User: A loop phenylalanine, near two strand prolines, marks this site on a bacterial trypsin-like serine protease.

The target, possibly one domain of the protein, is: METMKIKVTKAEWDLRAKTKFLRVDGIVMVDSFDDEVIAEQDEDHAVNEKILTINIAINPSGGPKQRQPLPFHFVRMTDGCEPWTHIQAKDRSGTSVNYPITKISYA

The starting nanobody is: QVQLQESGGGLVQPGGSLRLSCAASGFTFSEDIMYWVRQAPEKGLEWVSTILQDPDDTYYKDSVKGRFTVSRDNAKNTLYLQMNSLKPEDAAQYYCATILNGRKNLRYRGQGTQVTVSS

Here is the predicted structure of the unmutated complex.
Amino acid sequence: METMKIKVTKAEWDLRAKTKFLRVDGIVMVDSFDDEVIAEQDEDHAVNEKILTINIAINPSGGPKQRQPLPFHFVRMTDGCEPWTHIQAKDRSGTSVNYPITKISYA
Amino acid sequence: QVQLQESGGGLVQPGGSLRLSCAASGFTFSEDIMYWVRQAPEKGLEWVSTILQDPDDTYYKDSVKGRFTVSRDNAKNTLYLQMNSLKPEDAAQYYCATILNGRKNLRYRGQGTQVTVSS
């Protein structure tokens, strides 16, 4: 029934601390509970300077087949002045979603 | 140290209901995705349901959709599974689980609670 392949649940750029972090969380549909999900930045196929692209790779375990969501998490250190406004999460099949980045700072 | 403790299992007849609870500590419960999984004797671990940080974002294995309802109370750090219209195929040890850092090797679950469905 569920046709969603990738859903981003959080994209937050925490600028409050001395070391600044961009954190992206979400889920991806996989075929087995034992599959491994890896989220890594794609620096080779960037869409444009305002979009940070994250590749979601699924390493199959060969386990029992049951389509289900597993989480992905991506965190990187940043200078805090990068031009990003959105992330794009994409898989090998070409499915992608764009999601706005929320900057968190002291008011 | 992540701690998860399931309760609420028992013996029920086909068509009956049970409500499972999972008490969580040792992590920021409200910021984590939570899972219900189950395991029947001599079978692998089977996914049942997932609830995201937003309690309205829920996912279910097809065979339990419409019969089971996952929910969470972030103020009490508690995950729930309401199981209605139980079938013999639902009999299993039920576990609540979380996956920190997104890799399968960082999975956490409790000791489980047994659900038995028999006439």
């Amino acid at each position: 029934m569920e046709t969603m392949k990738i859903k981003v649940t959080k994209a937050e750029w925490d600028l409050r601390a001395k070391t600044k972090f961009l954190r992206v969380d979400g889920i991806v549909m996989v075929d087995s509970f034992d599959d491994e999900v890896i989220a890594e930045q794609d620096e080779d196929h960037a869409v444009n300077e305002k979009i940070l692209t994250i590749n979601i790779a699924i390493n199959p375990s060969g386990g029992p087949k049951q389509r289900q969501p597993l989480p992905f998490h991506f965190v990187r250190m940043t200078d805090g002045c990068e031009p990003w406004t959105h992330i794009q999460a994409k898989d090998r099949s070409g499915t992608s979603v764009n999601y706005p980045i929320t900057k968190i700072s002291y008011a | 140290q992540v701690q998860l403790q399931e309760s609420g299992g028992g013996l029920v007849q086909p068509g009956g209901s049970l409500r499972l609870s999972c008490a969580a500590s040792g992590f920021t419960f409200s910021e984590d995705i939570m899972y219900w999984v189950r395991q029947a004797p001599e079978k692998g671990l089977e996914w049942v349901s997932t609830i995201l940080q937003d309690p309205d974002d829920t996912y279910y294995k097809d065979s339990v959709k419409g019969r089971f309802t996952v929910s969470r109370d972030n103020a009490k750090n508690t995950l729930y599974l309401q199981m209605n219209s139980l079938k013999p195929e639902d009999a299993a040890q039920y576990y609540c689980a979380t996956i920190l850092n997104g890799r399968k090797n960082l999975r956490y679950r409790g000791q489980g609670t047994q659900v038995t469905v028999s006439s």

How should I read the comparisons?

Reply: Nothing here is measured; structures and binding outcomes are all model predictions. Each candidate is built on and compared with the template, the best design so far. Edits are always in the binder, and numbering is sequential along each chain, not by antibody convention.

User: The first candidate changes threonine 50 to valine and tyrosine 59 to threonine in CDR2. Both original residues rest on target Pro69, and Tyr59 also meets target Met4 and Ile27. Should it bind worse than the template?

Reply: Yes, it is predicted to be far worse. No reliable pose emerges, so contacts cannot show which edit is responsible.

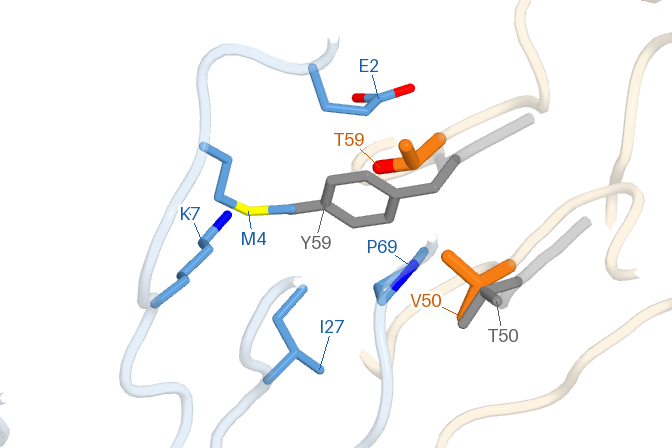
Threonine 50 to valine and tyrosine 59 to threonine near target Met4, Ile27 and Pro69, with old side chains gray, new ones orange and target residues blue. Only one of the repeated predictions is pictured each time, with dashes for its possible hydrogen bonds; the text goes by what most predictions agree on, which may be fewer bonds.

User: Is binding preserved, improved or reduced by isoleucine 33 to valine in CDR1 and isoleucine 99 to valine in CDR3? Ile33 grazes target Gly26, Ile27 and Pro71; Ile99 sits against that proline.

Reply: Preserved, in the prediction, and the template stays. Val33 only brushes target Pro71, while Val99 still presses on it. Binder Tyr35 and Arg107 gain contacts, perhaps offsetting the smaller side chains.

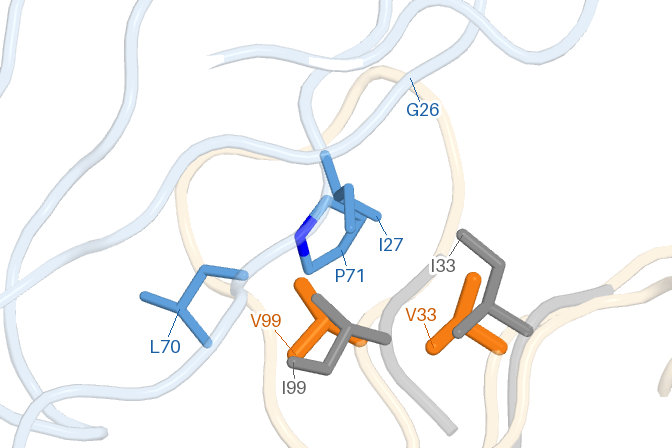
Isoleucine 33 to valine and isoleucine 99 to valine near target Ile27 and Pro71.

User: Do leucine 52 to phenylalanine in CDR2 and glycine 102 to tyrosine in CDR3 tighten binding? Leu52 lies against target Ile27; Gly102 skims target Val37 and His73.

Reply: No, predicted binding is far weaker. The binder cannot be placed confidently. Either ring might crowd the interface, but neither is tested alone here.

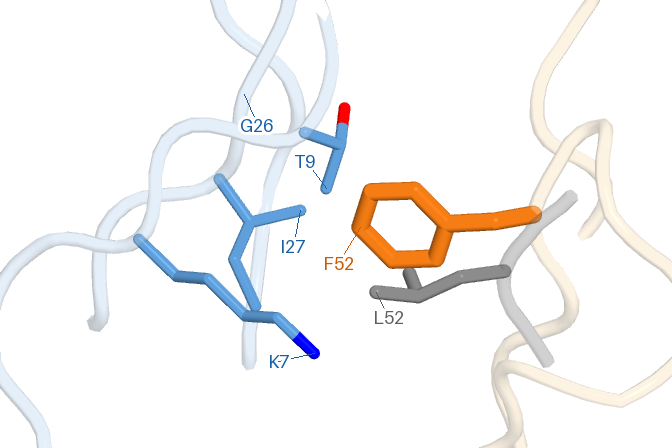
Leucine 52 to phenylalanine near target Lys7 and Ile27.

User: Should isoleucine 33 to leucine with tyrosine 59 to asparagine bind worse? Ile33 makes only glancing contacts, while Tyr59 covers target Met4, Ile27 and Pro69.

Reply: No, it should bind about the same, so the template stays. Asn59 keeps only target Pro69, but Leu33 settles against target Ile27 and Pro69, possibly compensating for the missing ring.

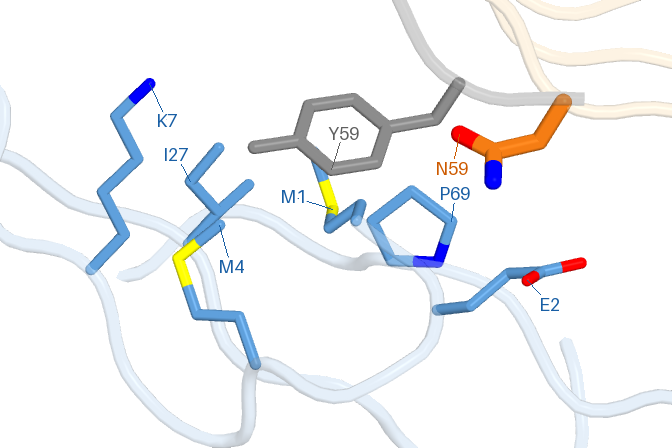
Tyrosine 59 to asparagine near target Met4, Ile27 and Pro69.

User: What happens to binding with glycine 102 to proline alone, where the glycine hardly reaches target Val37 and His73?

Reply: It is predicted to improve, and this becomes the template. Pro102 nestles against target Val37 and Pro71, and binder Leu100 gains a backbone hydrogen bond to target His73. Proline adds nonpolar surface and restricts the backbone, which may steady CDR3.

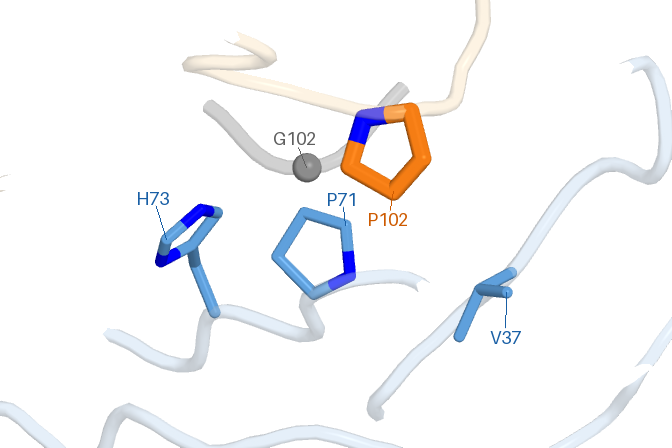
Glycine 102 to proline near target Val37, Pro71 and His73.

User: Is binding tighter with tyrosine 35 to isoleucine in CDR1 and glutamine 53 to threonine in CDR2? Tyr35 contacts target Phe33 and Pro71; Gln53 just reaches target Thr9.

Reply: No, modelled binding is essentially unchanged, and neither edit is kept. Ile35 retains target Phe33, while Thr53 has no stable partner. An aromatic ring seems optional at binder position 35.

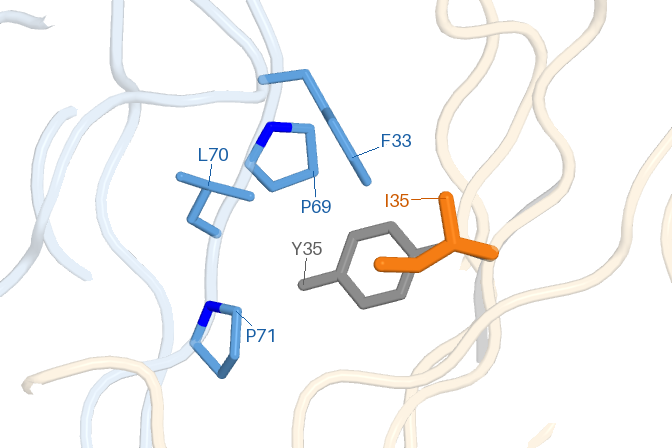
Tyrosine 35 to isoleucine near target Phe33 and Pro71.

User: In CDR3, Arg103 lies along target Glu36 and Ile38 and forms a salt bridge with target Glu40. Should arginine 103 to tyrosine bind worse?

Reply: Yes, weaker binding is expected. Tyr103 merely grazes target Phe21 and Val75, and binder Leu100 loses its backbone bond. Losing the charge pair probably loosens the loop's hold.

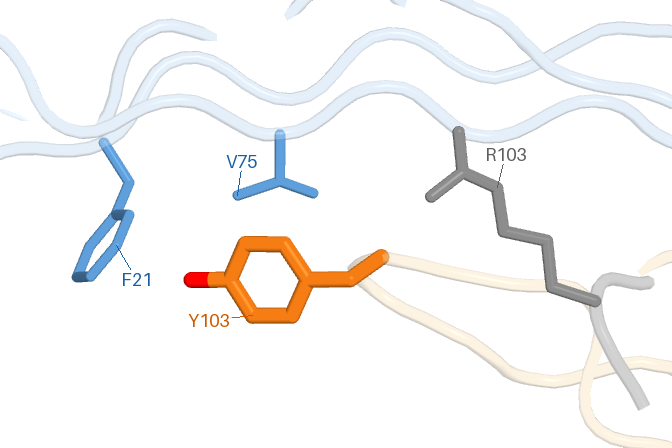
Arginine 103 to tyrosine near target Phe21 and Val75, with the old binder overlaid on the new pose.

User: How does binding fare with aspartate 57 to glutamine in CDR2 and proline 102 to valine? Asp57 pairs with target Lys7, and Pro102 touches target Val37 and Pro71.

Reply: It is predicted to fall. Gln57 offers a hydrogen bond in place of the salt bridge, and Val102 makes no lasting contact. The lost charge, the lost rigidity or both could matter.

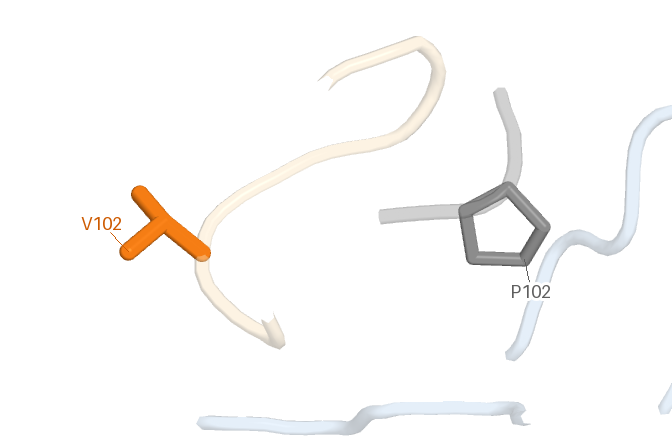
Proline 102 to valine, with the old binder overlaid on the new pose and no target residue close enough to draw.

User: Do tyrosine 35 to phenylalanine and, in CDR3, asparagine 101 to tyrosine strengthen binding? Tyr35 rests on target Phe33 and Pro71; Asn101 brushes target His73.

Reply: Yes, computed binding is tighter, and both edits join the template. The new residues have the same partners as the old, and some CDR3 contacts disappear, so contacts do not explain the gain.

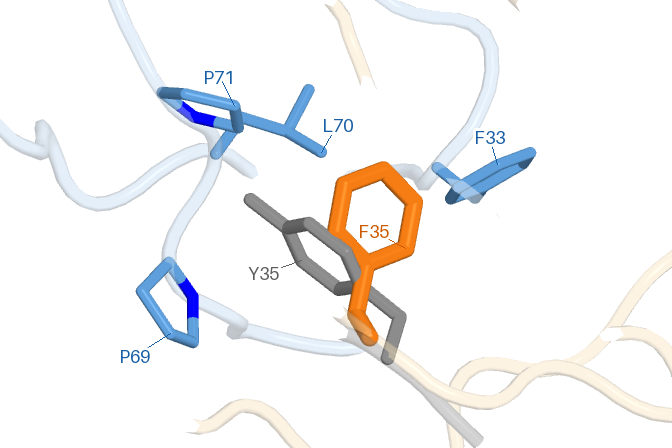
Tyrosine 35 to phenylalanine near target Phe33 and Pro71.

User: Should glutamate 31 to aspartate with aspartate 32 to glycine, both in CDR1, weaken binding? Glu31 forms a salt bridge with target Lys10; Asp32 has no regular partner.

Reply: No, this candidate should bind better, and it becomes the template. Asp31 keeps the bridge and Gly32 stays unengaged, while binder Ile33, Tyr59 and Pro102 gain packing against target Ile27, Met4 and His73, respectively. Together the edits may help the loops settle.

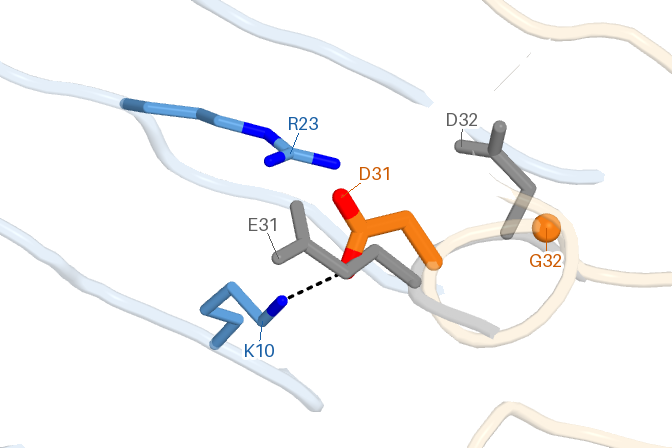
Glutamate 31 to aspartate and aspartate 32 to glycine near target Lys10 and Arg23.

User: Is binding preserved, improved or reduced after isoleucine 33 to serine and proline 102 to tyrosine? Ile33 now contacts target Ile27 and Pro71, and Pro102 contacts target His73 and Val75.

Reply: Greatly reduced, the model predicts. Ser33 keeps only target Pro71, Tyr102 finds no steady contact, and the pose shifts, breaking the bridge to target Lys10. Lost nonpolar packing in both loops is a plausible cause.

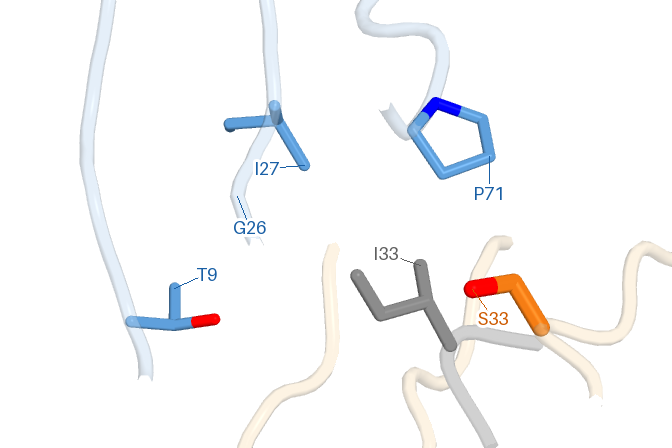
Isoleucine 33 to serine near target Ile27 and Pro71.

User: Does proline 102 to aspartate alone, at that same contact with target His73 and Val75, bind more tightly?

Reply: No, predicted binding is far weaker. Asp102 disengages, and binder Ile99 loses its backbone hydrogen bond to target His73. Valine and tyrosine also lose contact here, suggesting that proline's shape matters beyond any penalty for charge.

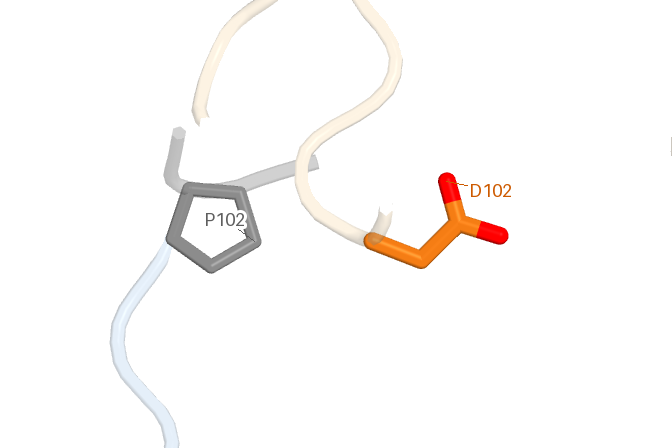
Proline 102 to aspartate, with the old binder overlaid on the new pose and no target residue within drawing range.

User: Should isoleucine 99 to valine with tyrosine 101 to phenylalanine bind worse? Ile99 touches target Pro71 and makes that backbone bond to target His73, which Tyr101 only skims.

Reply: Yes, much worse in the prediction. Val99 keeps both interactions and Phe101 loses its faint touch, which hardly explains the drop. Valine's earlier tolerance hints at the lost hydroxyl, but that comparison involves another template and partner edit.

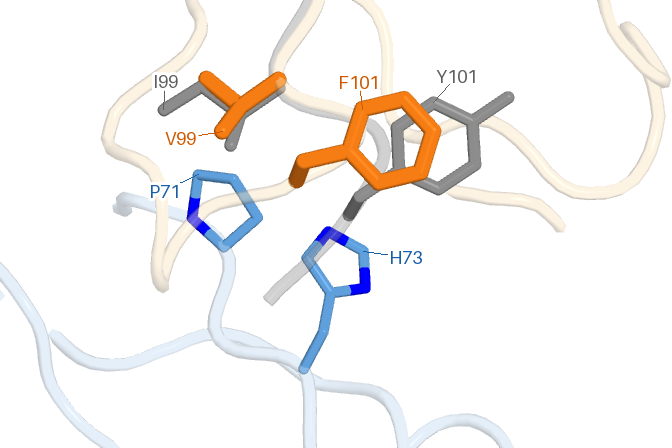
Isoleucine 99 to valine and tyrosine 101 to phenylalanine near target Pro71 and His73.

User: What becomes of binding with glutamine 53 to threonine and, in CDR3, leucine 100 to asparagine? Gln53 now hydrogen-bonds to target Thr9, and Leu100 grazes target His73.

Reply: It is predicted to fall sharply. Neither new residue holds a contact, the pose moves, and binder Asp31 and Ile33 lose their partners. Threonine may cost more now that there is a hydrogen bond to lose, though Asn100 could also be responsible.

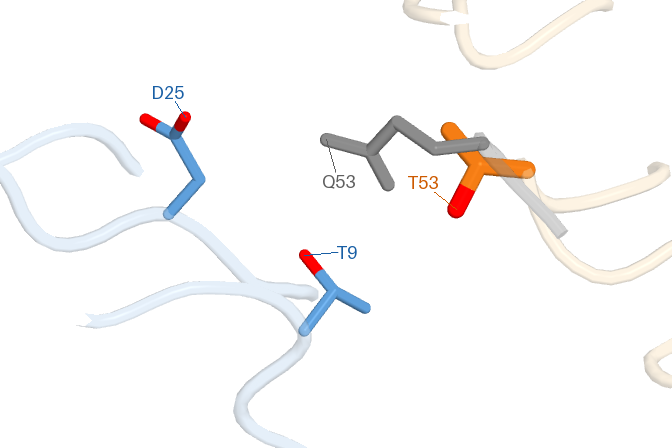
Glutamine 53 to threonine near target Thr9 and Asp25.

User: Is binding tighter with threonine 50 to aspartate and arginine 107 to histidine? Thr50 sits on target Pro69. Arg107, in CDR3, lies against target Phe33 and Asp34 and hydrogen-bonds to the target backbone at Phe33 and Asp35.

Reply: No, it is computed to be far weaker, with no trustworthy pose. Aspartate may bury a charge against the proline, and histidine lacks arginine's reach, but their effects cannot be separated.

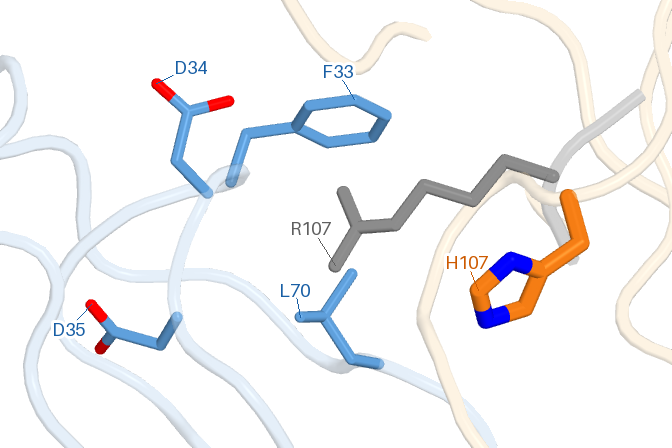
Arginine 107 to histidine near target Phe33, Asp34 and Asp35.

User: Binder Phe35 touches target Phe33 and Pro71. Should phenylalanine 35 to leucine bind worse?

Reply: No, about the same is expected, and the template stays. Leu35 keeps target Pro71, and binder Gln53 gains a hydrogen bond to target Asp25. As with isoleucine, a sizeable nonpolar side chain seems sufficient.

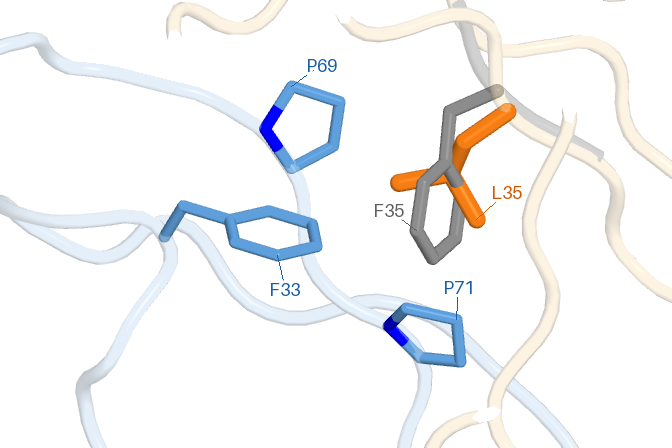
Phenylalanine 35 to leucine near target Phe33 and Pro71.

User: Is binding preserved, improved or reduced by leucine 100 to tyrosine and proline 102 to tyrosine? Leu100 brushes target His73; Pro102 rests on target His73 and Val75.

Reply: Reduced, by prediction. Neither tyrosine finds a stable partner. At target Phe33, binder Leu106 gains contact, but binder Phe35 loses its packing and Arg107 a hydrogen bond. Removing proline may again unsettle CDR3.

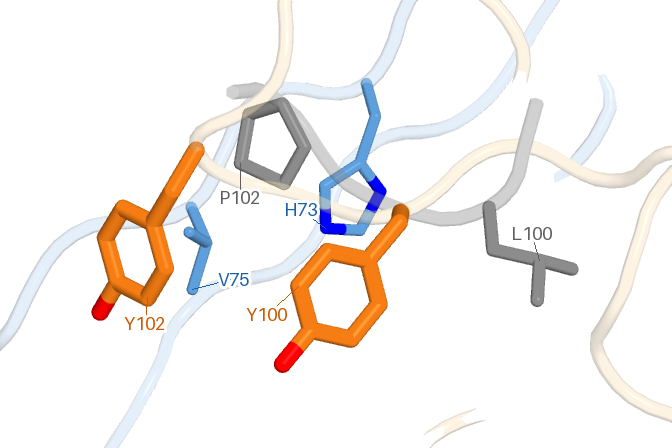
Leucine 100 to tyrosine and proline 102 to tyrosine near target His73 and Val75.

User: Does isoleucine 99 to glutamate tighten binding, given Ile99's contact with target Pro71 and backbone bond to target His73?

Reply: No, modelled binding is weaker. Glu99 still meets the proline but loses the bond, and other packing slips. A carboxylate probably suits this nonpolar patch poorly.

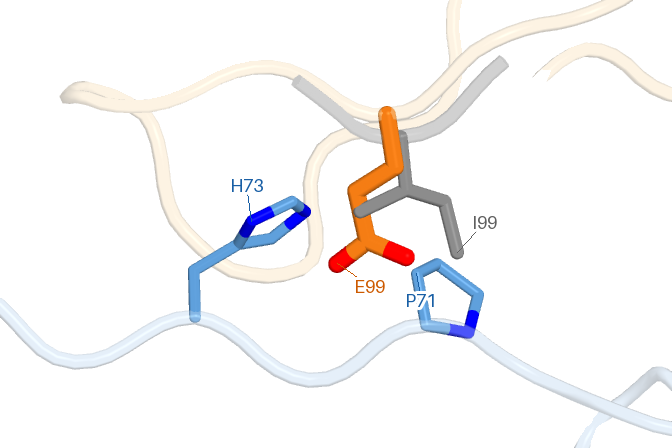
Isoleucine 99 to glutamate near target Pro71 and His73.

User: Should glutamine 53 to asparagine bind worse, where Gln53 hydrogen-bonds to target Thr9?

Reply: Yes, it is predicted to be far worse. Asn53 scarcely reaches that threonine, and binder Ile33, Trp47 and Ile99 lose interactions. The same amide on a shorter chain apparently cannot span the gap in this template.

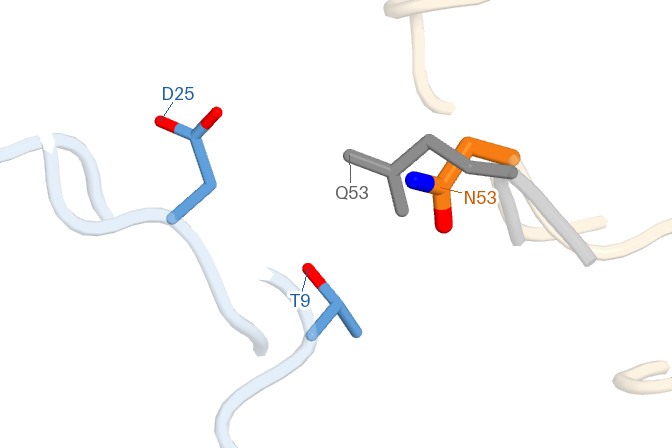
Glutamine 53 to asparagine near target Thr9 and Asp25.

User: Which design comes out best overall?

Reply: The one carrying glutamate 31 to aspartate, aspartate 32 to glycine, tyrosine 35 to phenylalanine, asparagine 101 to tyrosine and glycine 102 to proline. It is predicted to bind far better than the start, with moderate confidence in its interface.

Its sequence is: QVQLQESGGGLVQPGGSLRLSCAASGFTFSDGIMFWVRQAPEKGLEWVSTILQDPDDTYYKDSVKGRFTVSRDNAKNTLYLQMNSLKPEDAAQYYCATILYPRKNLRYRGQGTQVTVSS

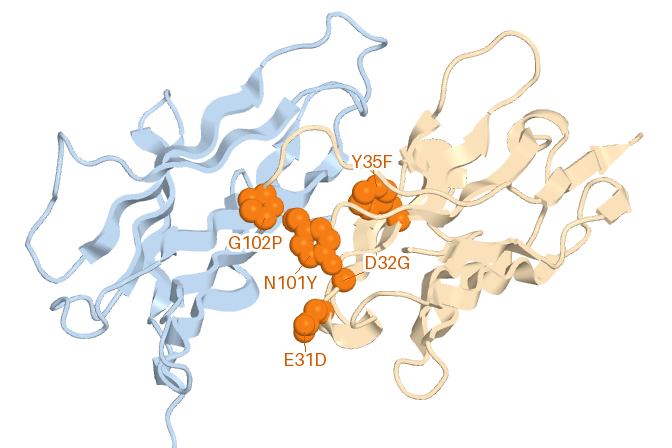
The final complex, with the target pale blue, the binder pale orange and side chains that differ from the start as orange spheres.

User: What does this target want from a binder?

Reply: The predictions favor largely nonpolar cover over target Ile27, Phe33, Pro69 and Pro71. The binder supplies it through Ile33, Phe35, Thr50, Leu52, Tyr59 and Ile99, plus its unedited framework residues Val37, Leu45 and Trp47. Binder position 35 accepts several hydrophobic shapes, whereas 102 favors proline over everything else tried.

Around that core, they favor binder Asp31 and Asp57 opposite target Lys10 and Lys7, Gln53 long enough to reach target Thr9, and Arg107 along the target's Phe33 loop, although only the glutamine is tested alone. Binder Gly32 and Tyr101 are supported only as parts of paired edits.

The predictions argue against acidic residues at binder positions 99 and 102, tyrosine at 103, and shortening Gln53 once its hydrogen bond forms. Less certainly, they also discourage replacing Thr50 or enlarging Leu52.